Target sequence (eukaryotic G10 protein): MVARKPPADYVKVQPTLDAFAKKLKDLSRDDSLWEVLKINHQRSRYIYEMYYKKKLISKELYSWLGKKKVIDINLIAKWRKQGYENLCCLKCISEKTCICRVPHQNDFKQCVNCGCKGCASSD

Starting sequence (84-residue minibinder): GSLSSEEEEEEDEDLFLNYLTDVPMILLHSPSKKPFTLEQVIALLKERMAEEGVADIFEKMKDKLRDRLEKVAEMVNEHIRLNQ

The predicted pose of the binder on its target:
Amino acid sequence: MVARKPPADYVKVQPTLDAFAKKLKDLSRDDSLWEVLKINHQRSRYIYEMYYKKKLISKELYSWLGKKKVIDINLIAKWRKQGYENLCCLKCISEKTCICRVPHQNDFKQCVNCGCKGCASSD
Amino acid sequence: GSLSSEEEEEEDEDLFLNYLTDVPMILLHSPSKKPFTLEQVIALLKERMAEEGVADIFEKMKDKLRDRLEKVAEMVNEHIRLNQ
Repeated sequence: MVARKPPADYVKVQPTLDAFAKKLKDLSRDDSLWEVLKINHQRSRYIYEMYYKKKLISKELYSWLGKKKVIDINLIAKWRKQGYENLCCLKCISEKTCICRVPHQNDFKQCVNCGCKGCASSD
Repeated sequence: GSLSSEEEEEEDEDLFLNYLTDVPMILLHSPSKKPFTLEQVIALLKERMAEEGVADIFEKMKDKLRDRLEKVAEMVNEHIRLNQ
């Protein structure tokens, strides 16, 4: 099972993650499902950059955050692949290519799956 | 320390809510053409938390966080209605 006590370096990311947790708790009936998906994306991206790009947090903390479901490890795995570094969500690659993944779409405004304004993610 | 039981409750609540955050994407992959019931949302969350070894936290928190479960079901159903 997942340890209740976080690794010692949790303090490095705690204020930012607490802010995301508060945003999730504060969502109202007037907020769309897109806001939930956006917050999931944002906090996963923050930890992805802290761990893989900046190398500022330990493997132990990264693993612990994944086990606590604070971050979307499947989405992060896609961000590590060439062409998918900015993938908006996993639904946009599930059954067929979503239009938000096609680069340079002038008429495109927002993805119906997650509300993103275009991620241009393709193989 | 002296507040560890309150801290555990907040941690269990946060864990429950984190698992609940995954549920909308799973439901939207379903081919269903009709609204999901609260019971379907609860059953899916229960299954997911049990698969991850935290069924005890699901049982502990489900009644306390029922209004959040209802809100997520409403958000998913509104999303389905607007995009069909």

The site combined basic target residues (Arg4, Lys25, Arg29, Lys68, Lys69) with a hydrophobic patch (Leu33, Val36, Leu37) near target Lys91. The binder met it mainly through helices 1 and 3. All structures and binding effects described here were predicted by computation, and none was measured. Each design was built on the baseline, the best design up to that point, and compared with it.

## Design 1: D12A and R48Y

Binder Asp12, in helix 1, had formed a salt bridge with target Arg4, while binder Arg48, in helix 2, had sat near the like charge of target Lys69. With both replaced, predicted binding was weaker. The new tyrosine hydrogen-bonded to target Lys69, but the alanine made no lasting contact. Losing the salt bridge may have outweighed any relief from repulsion.

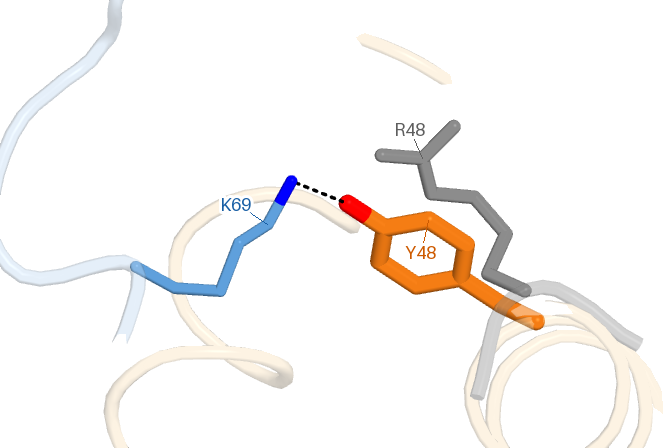
R48Y beside target Lys69, with the old side chain in gray, the new one in orange and the target residue in blue. These views use one predicted model apiece and draw its polar contacts as dashes; the description keeps to bonds found in a majority of the models.

## Design 2: S5E

Binder Ser5, early in helix 1, had no stable contact with the target. Glutamate there left predicted binding about the same. It found no partner either, which probably made the added charge irrelevant.

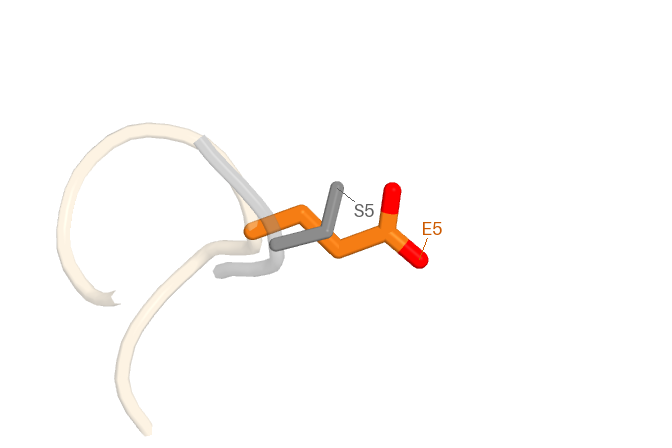
S5E, with no target residue near enough to draw.

## Design 3: R68K and K71R

In binder helix 3, Arg68 and Lys71 had hydrogen-bonded to the target backbone at Lys25 and Leu27, respectively. Swapping them made little difference to predicted binding. Both bonds survived, suggesting that either long, basic side chain could serve as the donor.

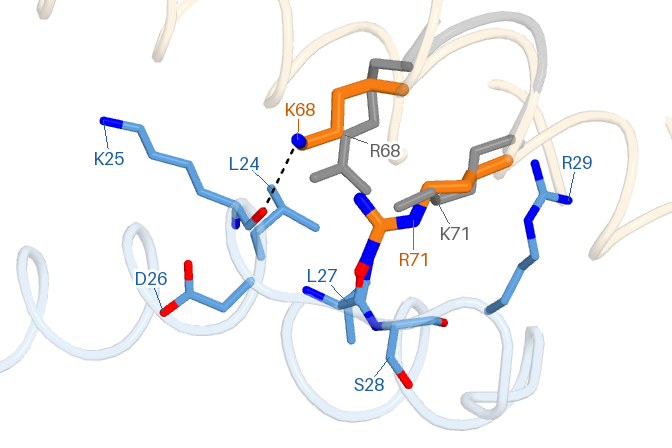
R68K and K71R beside target residues Leu24 through Arg29.

## Design 4: H29Q

Binder His29, in helix 1, had rested against target Lys91 and hydrogen-bonded to target Ser94. Predicted binding was essentially unchanged. Glutamine only grazed target Lys91 and lacked the hydrogen bond, so the histidine's contacts had probably contributed little.

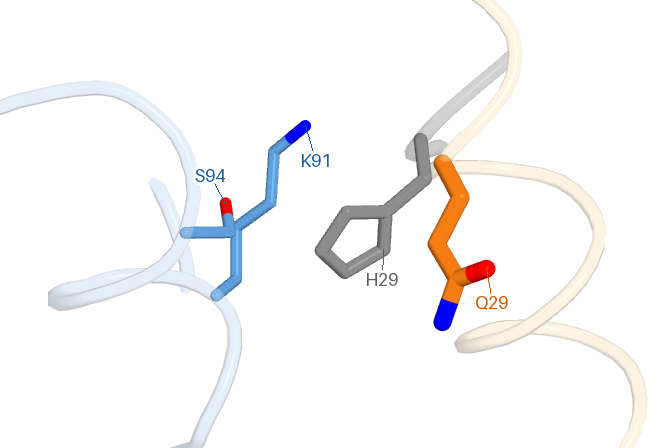
H29Q with target Lys91 and Ser94.

## Design 5: D12T and L15F

Binder Asp12 had paired with target Arg4, and binder Leu15, a helical turn away, had lain against target Lys68. These mutations weakened predicted binding. Phenylalanine touched target Met1 as well as Lys68, but threonine held no steady contact. The missing salt bridge was again a plausible cause, although the bulkier ring could have contributed.

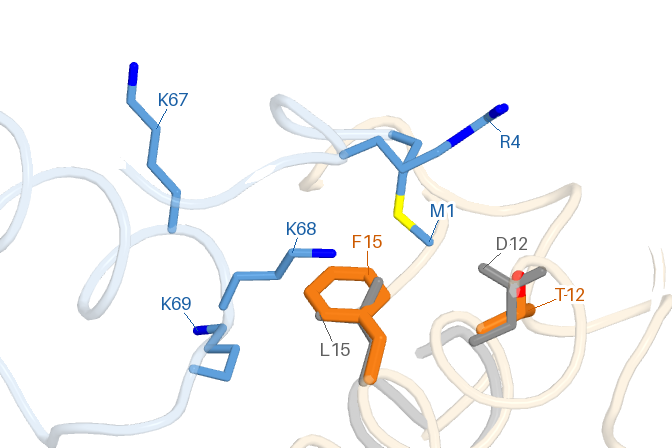
D12T and L15F with target Met1, Arg4 and Lys67 to Lys69.

## Design 6: Y19F and E52Q

Binder Tyr19, in helix 1, had leaned on target Lys69, while binder Glu52, in helix 2, had no regular partner. Predicted binding was stronger, and both mutations entered the baseline. Phenylalanine kept the lysine contact without the hydroxyl, and glutamine just brushed target Met1. These contacts did not explain the gain, and neither mutation was tested alone.

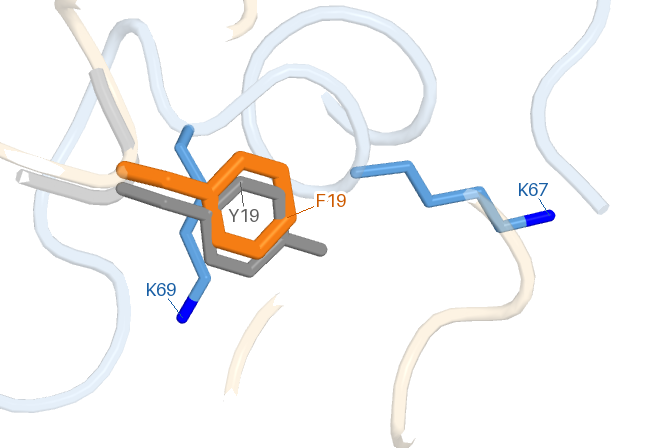
Y19F with target Lys67 and Lys69.

## Design 7: E13D

Binder Glu13, in helix 1, had made only marginal contact with target Lys25. Shortening it gave weaker predicted binding. Aspartate's contact was just as marginal, while binder Thr21 lost touch with target Asn40. The local contacts offered no clear reason, though aspartate's lower helix propensity may have mattered.

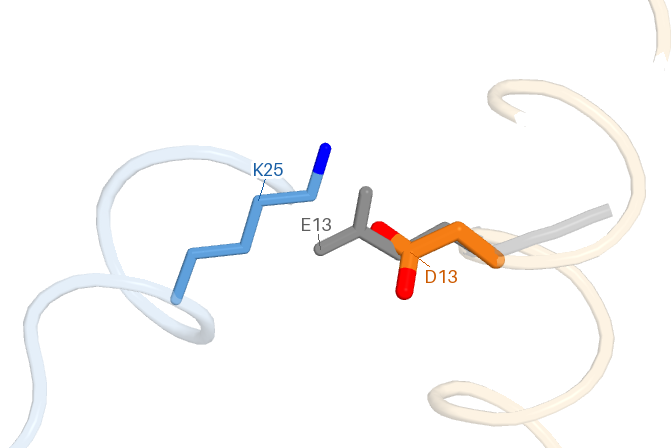
E13D with target Lys25.

## Design 8: D67Y

Binder Asp67, in helix 3, had skimmed target Arg29. With tyrosine in its place, predicted binding held roughly level. The ring hardly reached the arginine either, suggesting a position too peripheral for charge or size to matter much.

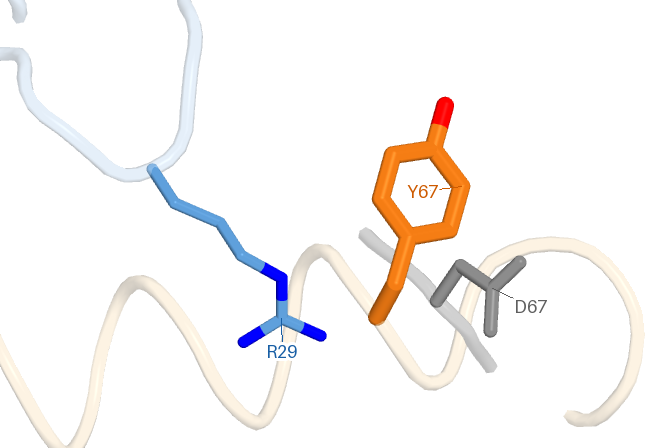
D67Y with target Arg29.

## Design 9: D12V and N83S

Binder Asp12 had bridged to target Arg4, and binder Asn83, at the end of helix 3, had lightly touched target Val112. Predicted binding was far weaker. Neither replacement engaged the target steadily. Binder Glu8 also came away from target Arg4, and binder Asn18 lost its hydrogen bond to the target Lys68 backbone. Besides removing a charge, the β-branched valine may have unsettled helix 1, though its effect was not isolated.

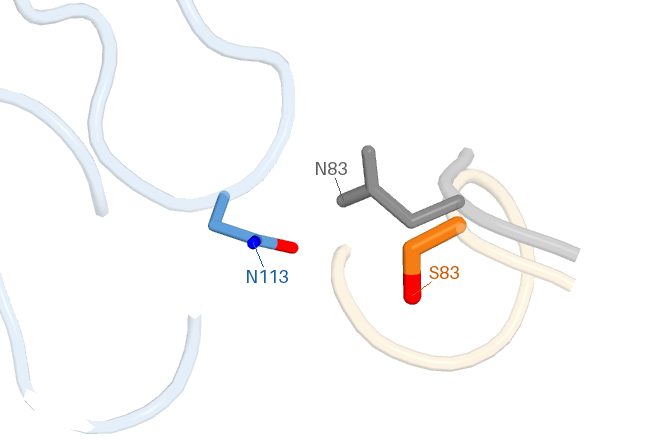
N83S near target Asn113, with the old binder overlaid on the new pose.

## Design 10: T21V and H29S

In helix 1, binder Thr21 had contacted target Val36 and Asn40, and binder His29 had contacted target Lys91. No appreciable change in predicted binding followed. Valine, similar in shape to threonine, kept those contacts and added target Leu24, while serine scarcely reached target Lys91. The mutations may each have been neutral or may have offset one another.

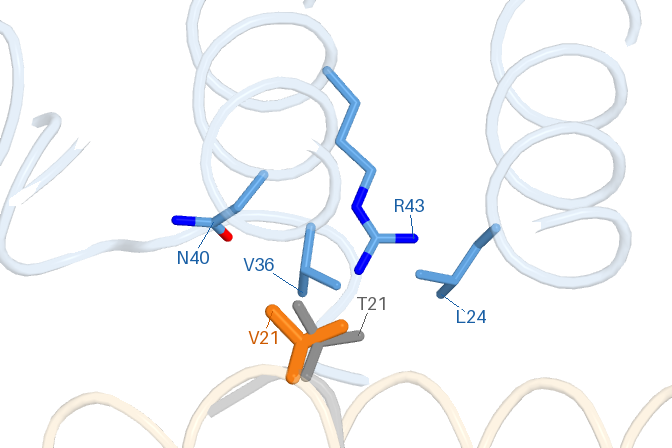
T21V with target Leu24, Val36, Asn40 and Arg43.

## Design 11: E8D

Binder Glu8, in helix 1, had lain against target Arg4 and shared a backbone hydrogen bond with it. The shorter acid left predicted binding much as it was. Aspartate retained both interactions and added a salt bridge to that arginine, so either acid appeared to suit the position.

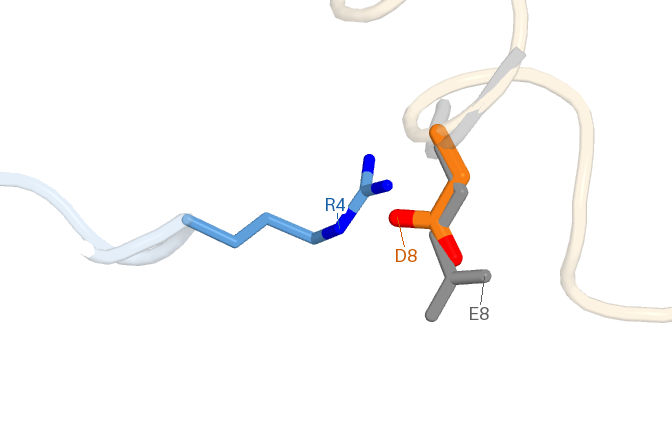
E8D with target Arg4.

## Design 12: F19E

The ring of binder Phe19 had rested on target Lys69. Replacing it with glutamate made predicted binding far weaker. The binder could no longer be placed reliably, so its new contacts were unknown. An acid might seem a natural partner for lysine, but this position probably needed a nonpolar surface against the lysine's hydrocarbon stem.

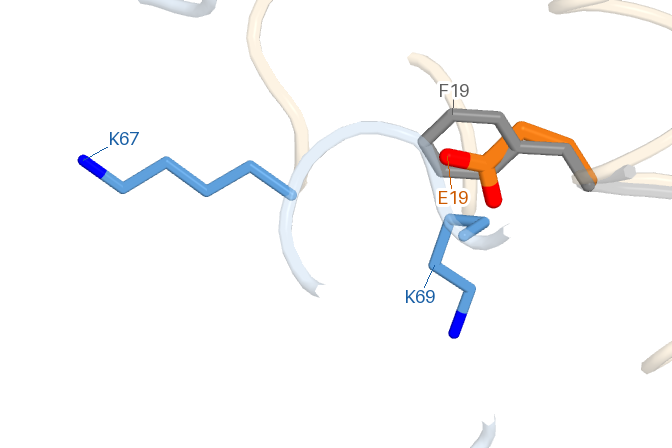
F19E with target Lys67 and Lys69.

## Design 13: E8G and E11D

Binder Glu8 and Glu11 had both engaged target Arg4, the latter through a salt bridge. Predicted binding came out weaker. Neither replacement kept a stable contact, and salt bridges to target Lys69 and Arg29 also disappeared. Glycine's flexibility and aspartate's shorter reach could each have loosened this end of helix 1.

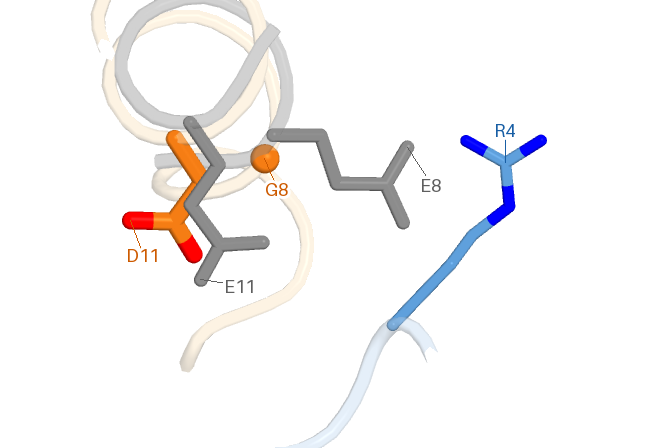
E8G and E11D with target Arg4.

## Design 14: E6A and K71F

Binder Glu6, in helix 1, had no consistent partner. Binder Lys71 had hydrogen-bonded to the target Leu27 backbone and touched target Ser28 and Arg29. The pair of mutations gave weaker predicted binding. Alanine stayed unengaged, while phenylalanine lay against the same target stretch without the hydrogen bond. Binder Met75 and Val76 also lost contacts, so the ring may have disturbed the seating of helix 3, although lost charge at position 6 could have played a part.

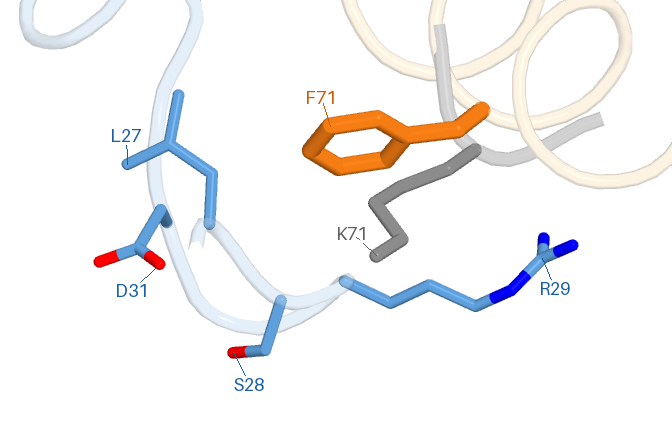
K71F with target Leu27, Ser28, Arg29 and Asp31.

## Design 15: H29L

Binder His29 had sat against target Lys91. Leucine strengthened predicted binding and was carried into the baseline. It contacted target Leu90 as well as Lys91. Better hydrophobic packing was the likely reason, consistent with the lack of gain in designs carrying polar glutamine or serine here.

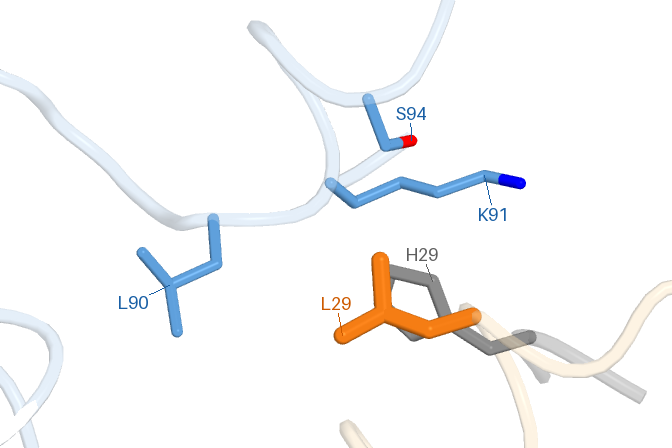
H29L with target Leu90, Lys91 and Ser94.

## Design 16: E8Q and L15W

Binder Glu8 had touched target Arg4, and binder Leu15 had touched target Lys68. Predicted binding was weaker than the baseline's. Tryptophan spread over target Lys68 and Lys69 and hydrogen-bonded to the target Lys67 backbone, but glutamine disengaged. Binder Asp12 and Asp14 lost their salt bridges to target Arg4 and Lys25, respectively. The large ring, the missing charge or both may have shifted helix 1.

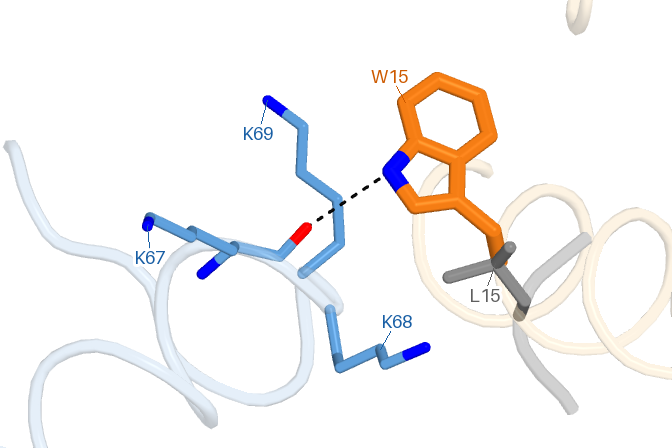
L15W with target Lys67, Lys68 and Lys69.

## Design 17: D22S and P24Q

In helix 1, binder Asp22 had formed a salt bridge with target Lys69, and binder Pro24 had contacted target Leu33. Predicted binding became stronger, and both mutations were kept. Serine still touched target Lys69, glutamine met target Val36, and binder Leu17 gained contact with target Leu24. Removing a proline may have let the helix settle better, but the credit could not be assigned to either mutation.

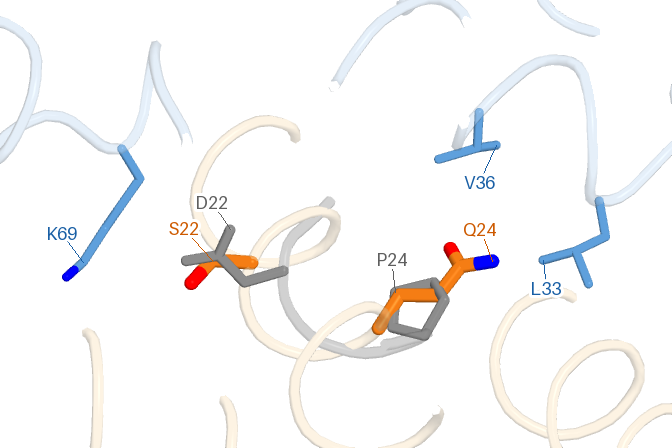
D22S and P24Q with target Leu33, Val36 and Lys69.

## Overall result

Design 17 was the best, carrying Y19F, D22S, P24Q, H29L and E52Q. Its predicted binding was far stronger than the starting design's, and its interface was modelled with confidence.

Final sequence: GSLSSEEEEEEDEDLFLNFLTSVQMILLLSPSKKPFTLEQVIALLKERMAEQGVADIFEKMKDKLRDRLEKVAEMVNEHIRLNQ

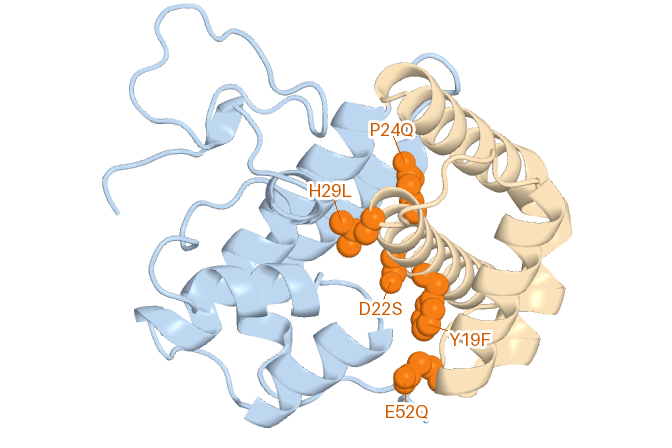
The final complex, with the target in pale blue, the binder in pale orange and side chains that differ from the start as orange spheres.

## What the predictions favored

The predictions favored acids at binder positions 8, 11 and 12, facing target Arg4, with either acid acceptable at 8. Every design that replaced binder Asp12 had weaker predicted binding, although each carried a second mutation. In the final model, binder Glu10 and Asp14 also paired with target Lys25, and binder Glu70 and Glu74 with target Arg29, but these positions were never varied.

Farther along helix 1, the models preferred nonpolar packing: an aromatic ring at binder position 19 against target Lys69, and leucine at 29 against target Leu90 and Lys91. Binder Ser22 and Gln24 were favored as a pair, even at the cost of a salt bridge. In helix 3, positions 68 and 71 accepted lysine or arginine as hydrogen-bond donors to the target backbone.

The predictions argued against glutamate at binder position 19 and aspartate at 13. Less certainly, since these came in paired mutations, they disfavored glycine or glutamine at 8, aspartate at 11, and aromatic rings at 15 or 71.